# Substitutions in a minibinder against Yarrowia YALI0B08316p

The target, YALI0B08316p from Yarrowia (possibly one domain of it): MAQVKLVSIISRENTPLFIGIYPGEGETTTQLEYDYSSLAYMALDYLGQQQNENAGTVSLLYVHKLAVYGMLTNTANKIVIGCEAQEGSESIEQFAKQVLKVLVAYKSNPFYDETETSIDSQGFRKEMAKVVDKWNKGEA

The starting binder, 66 residues long: NIDFANYTREEGLERVRKNFRAQKADTGLKEGEEQLFDYEFPGRYVRIRVKLVDGELEVKLIRLEN

The site comprised a target helix carrying Leu100, Val104, Ala105, Lys107 and Ser108, the following loop from Asn109 to Glu114, and a neighboring patch of Thr73, Asn74 and Thr75. The binder met it mainly with its N-terminal loop, first helix and first strand. All structures and outcomes here were predicted by a model, and none was measured. Each variant was made from, and compared with, the best design so far.

## 1. V16A

Val16, in the binder's first helix, rested against the target's Pro110. Shortening it to alanine was predicted to stabilize the complex, and V16A was carried forward. Ala16 still touched Pro110, so the smaller side chain may have let the helix settle more comfortably over the proline ring.

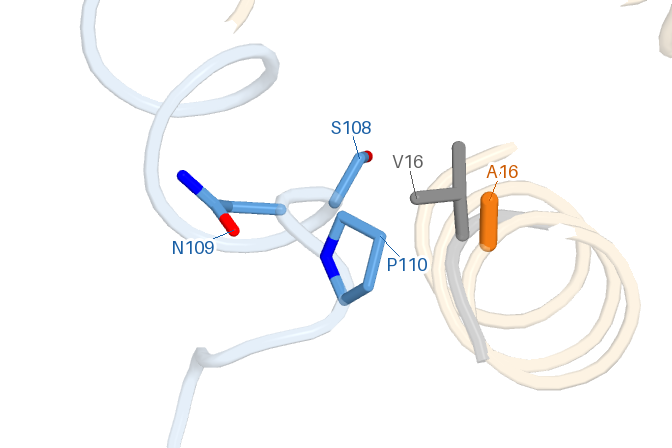
V16A beside target Ser108, Asn109 and Pro110, with the old side chain gray, the new one orange and target residues blue. Throughout, dashed lines are the polar contacts of just the one model drawn; only those that persist from model to model count as bonds in the text.

## 2. F37L

Phe37, on the binder's first strand, covered target Val104 and Ala105. With leucine there, the modelled interface deteriorated. The variant could not be placed reliably, but leucine probably lacked the reach and flat surface that the ring offered the target helix.

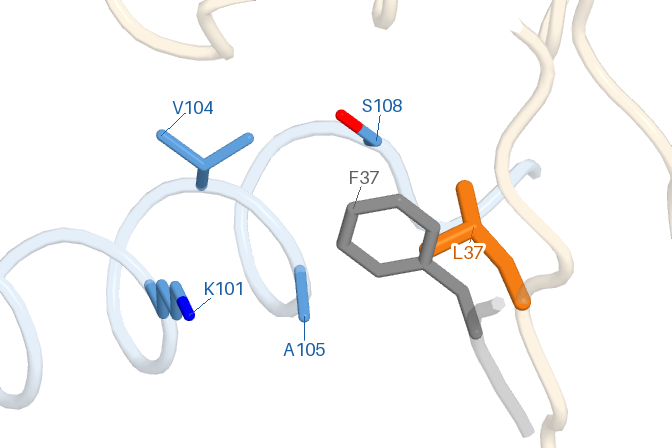
F37L near target Lys101, Val104, Ala105 and Ser108.

## 3. I2W+A16V

The binder's loop residue Ile2 only grazed target Phe111, while Ala16 met Pro110. Introducing tryptophan and restoring valine left the prediction about the same, and neither was kept. Trp2 lay against target Asn109 and Pro110, and Val16 touched Pro110, but binder Phe41 lost contact with that loop. The tryptophan may have offset the cost of returning to valine.

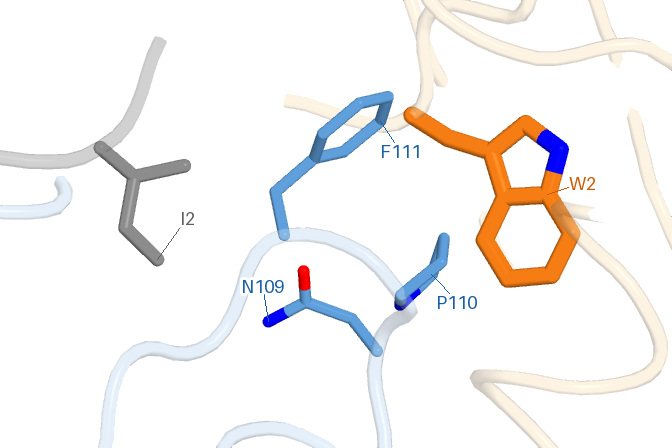
I2W near target Asn109, Pro110 and Phe111, with the old binder laid onto the new pose.

## 4. N19L+F20Y

Asn19 and Phe20 of the binder helix both touched target Ser108, and Asn19 also hydrogen-bonded to the backbone of Asn109. The predicted effect was strongly negative, with no dependable pose. Leucine's side chain cannot make that bond, and tyrosine adds a hydroxyl needing room and a partner, so either could have been responsible.

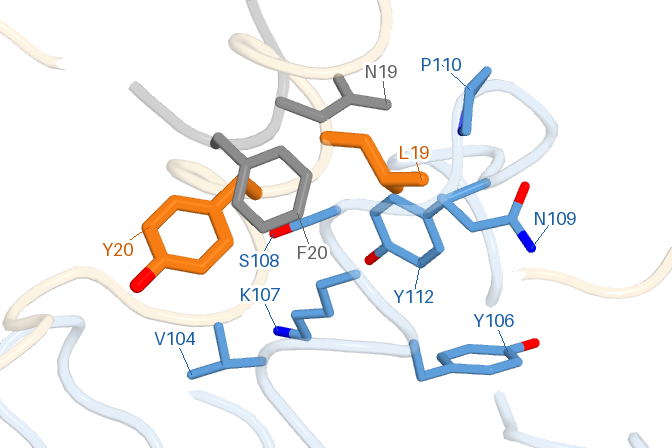
N19L+F20Y laid onto the earlier design's pose, near target Lys107, Ser108 and Asn109.

## 5. R15A+F20W

In the binder helix, Arg15 lay along target Pro110 and hydrogen-bonded to its backbone, while Phe20 met Ser108. This variant was far less likely to bind, by the model, and its placement was uncertain. Losing the arginine's bond or crowding Ser108 with tryptophan were both plausible causes.

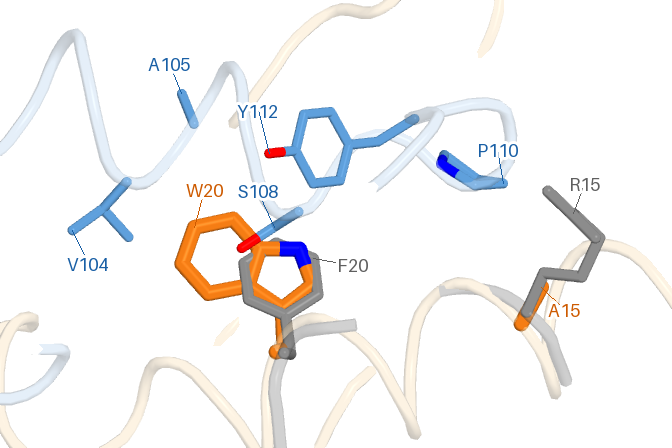
R15A+F20W with target Val104, Ser108, Pro110 and Tyr112.

## 6. R15Y

Here binder Arg15, the partner of target Pro110, was replaced alone. Tyrosine was predicted to destabilize the complex severely. No trustworthy pose emerged, but the result suggested that a rigid ring could not stand in for a long, flexible, positively charged hydrogen-bond donor.

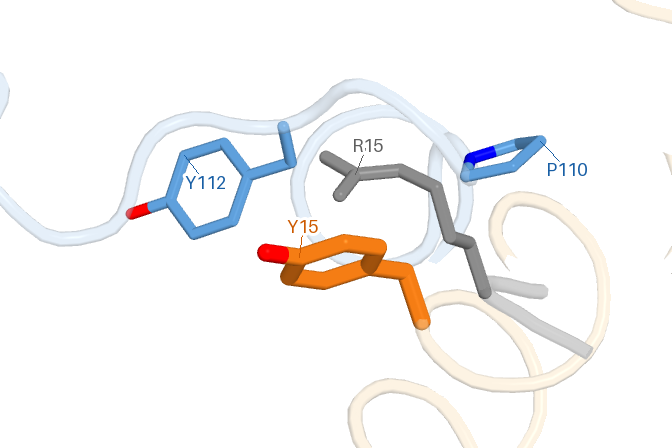
R15Y beside target Pro110 and Tyr112.

## 7. I2F+Q23A

Binder Ile2 brushed target Phe111, and Gln23, in the binder helix, leaned on target Lys107. The pair had a negative predicted effect. The new contacts were unclear: alanine may have given up useful packing, or the phenylalanine may have fitted poorly.

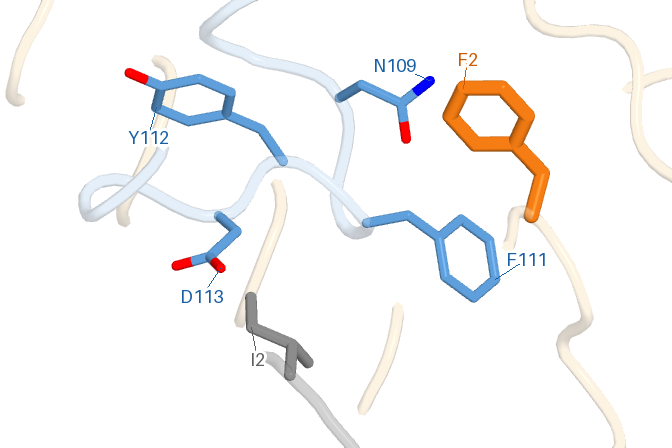
I2F laid onto the earlier design's pose, near target Asn109, Phe111, Tyr112 and Asp113.

## 8. R15I+A16L

Binder Arg15 and Ala16 both contacted target Pro110, with the arginine also bonding to its backbone. The modelled interface deteriorated sharply, leaving no reliable pose. Isoleucine removed a hydrogen-bond donor, and leucine added bulk where trimming had helped, so both may have contributed.

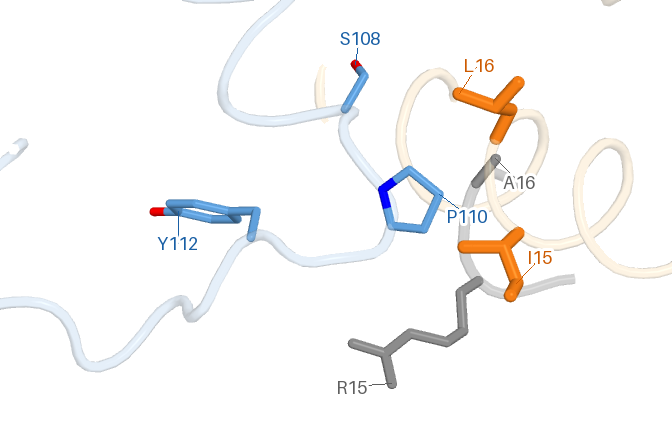
R15I+A16L around target Ser108, Pro110 and Tyr112.

## 9. F20Y+D26N

Binder Phe20 touched target Ser108. Asp26, late in the binder helix, hydrogen-bonded to target Thr73 and Thr75 and to the backbone of Asn74 and Thr75, and also touched Leu100. By the model, binding became much less likely, and no pose was convincing. Asparagine keeps aspartate's shape but loses the charge and trades an acceptor for a donor, which could have upset this network. Tyr20 may have shared the blame.

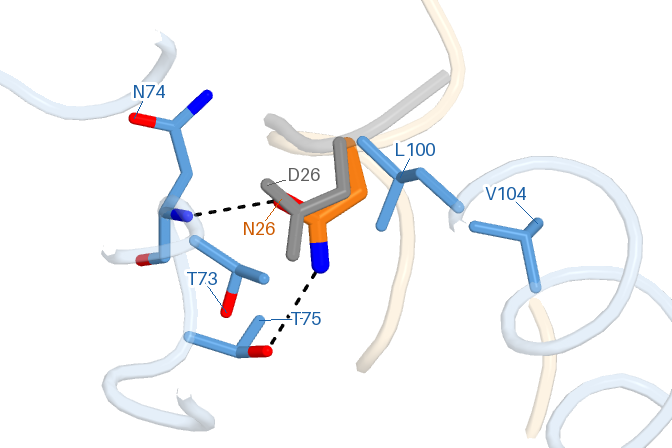
D26N among target Thr73, Asn74, Thr75 and Leu100.

## 10. Y39T

From the binder's first strand, Tyr39 hydrogen-bonded to the backbone of target Ala105 and rested on Asn109. Threonine was predicted to destabilize the complex. Its placement was uncertain, but its hydroxyl probably sat too close to the strand to span the same gap.

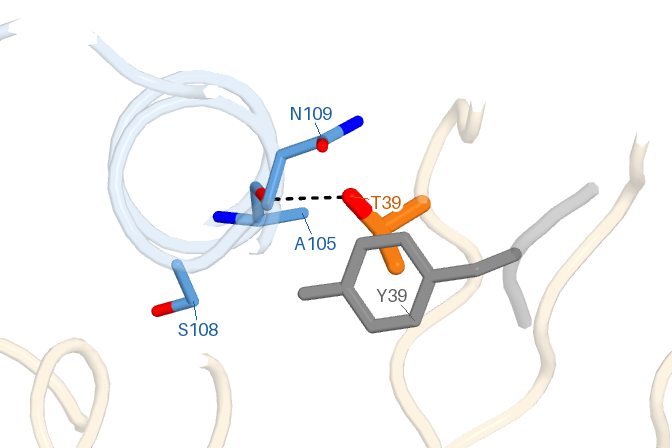
Y39T facing target Ala105, Ser108 and Asn109.

## 11. D26H+Y39L

Binder Asp26 bonded to the target's Thr73 to Thr75 patch, and binder Tyr39 to the backbone of Ala105. Replacing both had a large negative predicted effect. The model settled on no clear arrangement, perhaps because two separate polar anchors were disturbed together.

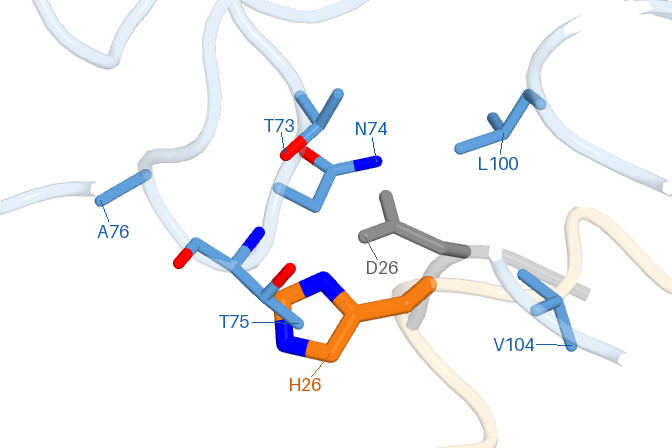
D26H laid onto the earlier design's pose, near target Thr73, Asn74 and Thr75.

## 12. Y7L+T27L

Tyr7, in the binder's N-terminal loop, lay against target Phe111, while Thr27 in its helix scarcely reached Val104. The modelled interface improved, and both leucines were carried forward. Leu7 kept the Phe111 contact, Leu27 packed against Val104, and binder Asp26 gained a hydrogen bond to target Asn74, although binder Phe41 left Pro110. Better nonpolar cover of Val104 was a likely reason, but neither substitution was tested alone.

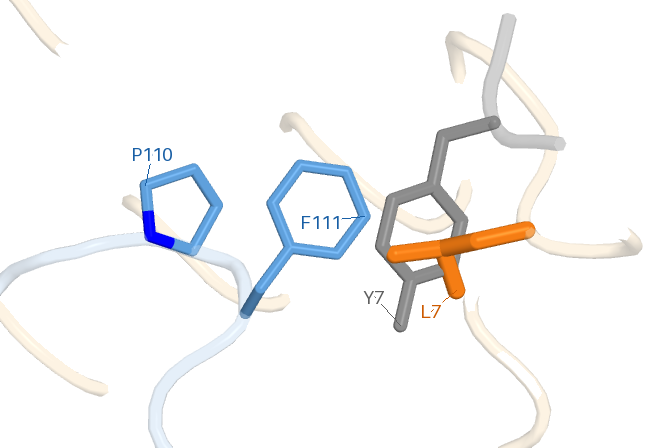
Y7L beside target Pro110 and Phe111.

## 13. D26M+F41Y

Binder Asp26 now bonded to target Thr73, Asn74 and Thr75, and Phe41 on the binder's first strand touched Phe111. The pair made binding less likely, by the model. The pose shifted: Met26 lay against target Gly56, Met71, Thr73 and Leu100 without hydrogen bonds, and Tyr41 met Phe111 and Tyr112. Binder Phe4 and Leu7 lost Phe111. The new packing apparently did not repay the lost polar network, though the two substitutions were not separated.

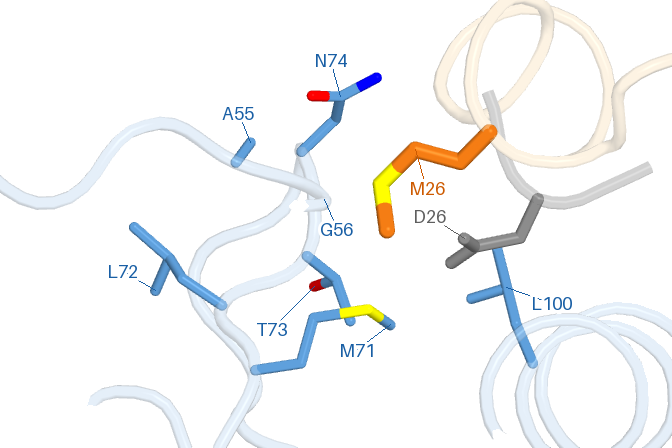
D26M near target Gly56, Met71, Thr73 and Leu100, with the old binder laid onto the new pose.

## 14. F20M

Binder Phe20 sat against target Ser108. Methionine made essentially no difference to the prediction and was not adopted. Met20 held the same contact, suggesting that this position needed nonpolar bulk more than an aromatic ring.

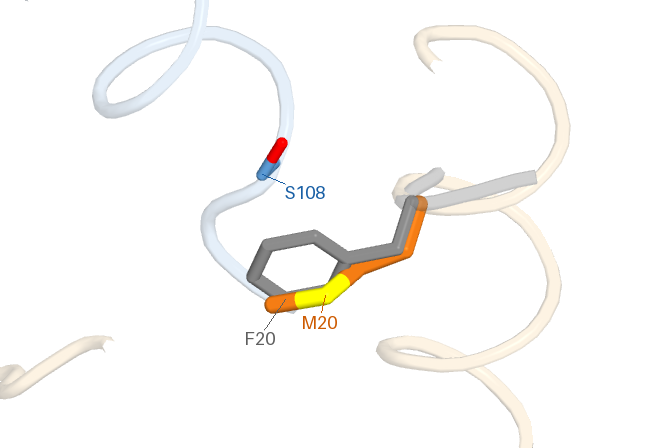
F20M against target Ser108.

## 15. L7I+G12I

Binder Leu7 touched target Phe111, while Gly12, early in the binder helix, made only glancing contact with Pro110. The two isoleucines were predicted to stabilize the complex greatly, and both were kept. Ile7 stayed on Phe111, Ile12 covered both Pro110 and Phe111, and binder Ile2 also closed onto Phe111. Replacing glycine plausibly filled a gap and steadied the helix, although its share of the gain was not isolated.

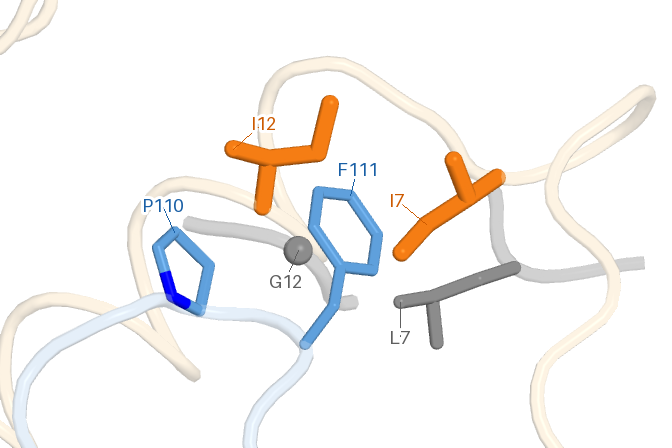
L7I+G12I with target Pro110 and Phe111.

## 16. F4N

Phe4, in the binder's N-terminal loop, contacted target Phe111. The predicted effect of asparagine was neutral, so phenylalanine stayed. Asn4 still touched Phe111 and hydrogen-bonded to its backbone. Binder Tyr39 and Val46 gained contact with that residue as Ile2 lost it. A polar bond may have compensated for the smaller nonpolar surface.

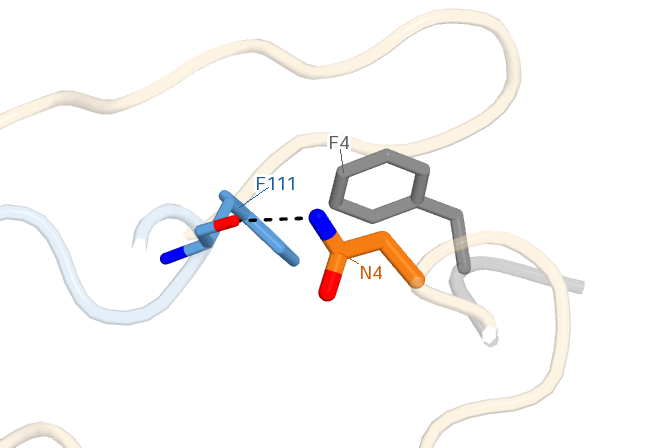
F4N beside target Phe111.

## 17. R15F+Q23V

In the best design so far, binder Arg15 rested on target Pro110, and Gln23 on Val104 and Lys107. The modelled interface deteriorated badly. Phe15 and Val23 kept those partners, but binder Asp26 lost a bond to target Asn74, and binder Tyr39 switched its bond from the Ala105 backbone to Ser108. These changes did not clearly explain so large a drop, though it matched the other variants lacking Arg15.

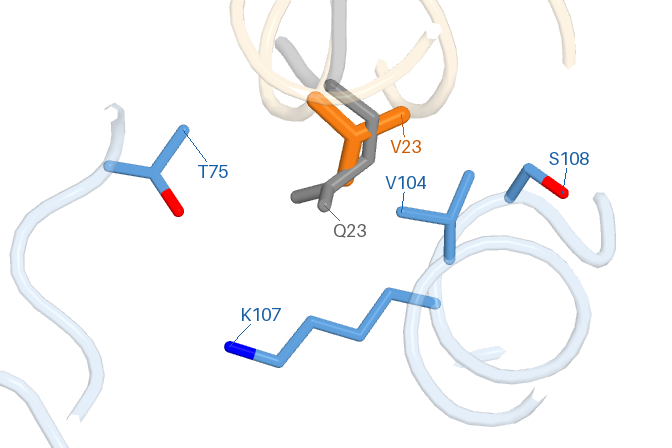
Q23V near target Thr75, Val104, Lys107 and Ser108.

## 18. Q35E+F41Y

On the binder's first strand, Gln35 had no consistent target partner and Phe41 touched target Phe111. This variant was more likely to bind, by the model, and both substitutions were retained. Glu35 also lacked a steady partner, and Tyr41 stayed on Phe111. Elsewhere, binder Arg15 gained bonds to the backbone of target Pro110 and Tyr112, and binder Phe4 reached Asp113, while some contacts lapsed, including the bond from binder Asp26 to Thr73. The benefit may have been indirect and could not be assigned to either substitution.

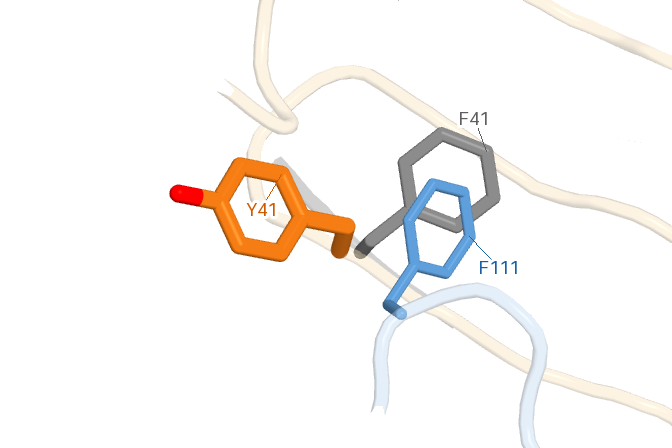
F41Y against target Phe111.

## 19. Y39F+V46K

Binder Tyr39 bonded to the backbone of target Ala105 and touched Ala105, Asn109 and Pro110. Val46, on the binder's second strand, skimmed Pro110 and Phe111. The predicted effect was negative. Phe39 lay against target Ser108, Asn109 and Pro110 without the bond, Lys46 found no lasting partner, and binder Arg15 lost its bonds to the target backbone. The missing hydroxyl or a new charge near a nonpolar patch could have been the cause.

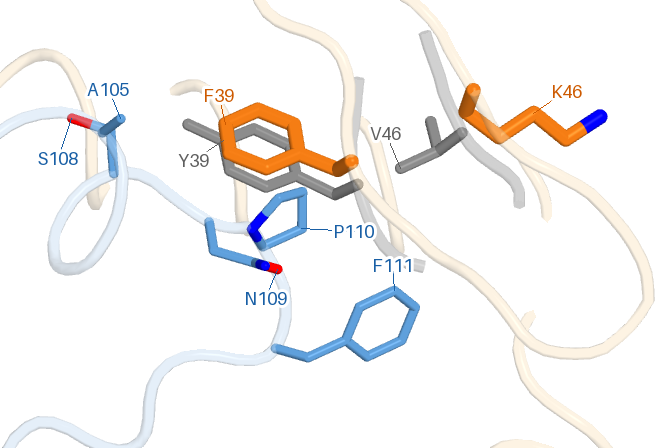
Y39F+V46K with target Ala105, Ser108, Asn109, Pro110 and Phe111.

## The best design and what the predictions favored

Variant 18 was the best overall and was far more likely to bind than the start, by the model. It carried Y7I+G12I+V16A+T27L+Q35E+F41Y.

Its sequence: NIDFANITREEILERARKNFRAQKADLGLKEGEEELFDYEYPGRYVRIRVKLVDGELEVKLIRLEN

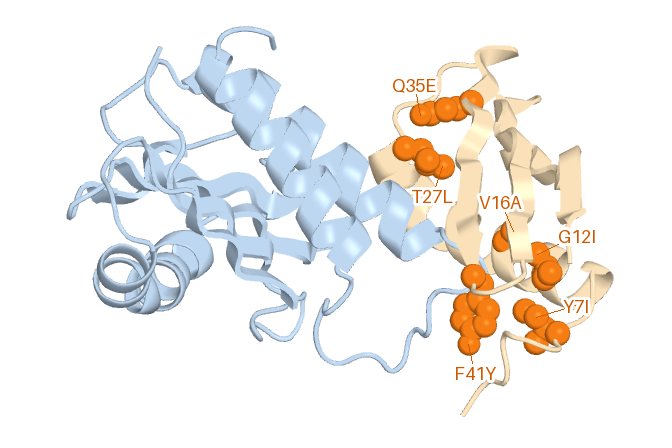
The final complex, with the target pale blue, the binder pale orange and side chains that differ from the start as orange spheres.

The predictions favored a close nonpolar fit around the target's Pro110 and Phe111, supplied by isoleucines at binder positions 7 and 12 and an aromatic ring at 41, with a small alanine nearby at 16. Along the target helix, they favored Leu27 against Val104 and phenylalanine over leucine at 37. Binder position 20 accepted phenylalanine or methionine, and position 4 phenylalanine or asparagine.

They also favored keeping the binder's polar anchors. Arg15 bonded to the target loop's backbone and, like binder Lys18, formed a salt bridge with target Glu114 in the final model. Asp26 held target Asn74 and Thr75, Tyr39 reached the backbone of Ala105, and Asn19 that of Asn109. Single substitutions supported Arg15 and Tyr39, whereas the evidence for Asp26 and Asn19 came only from pairs.

The predictions disfavored replacing those anchors or shortening the aromatic residues at 37 and 39. Leucine at 16, tyrosine or tryptophan at 20, smaller residues at 23 and lysine at 46 were also suspect, though each appeared only alongside another substitution.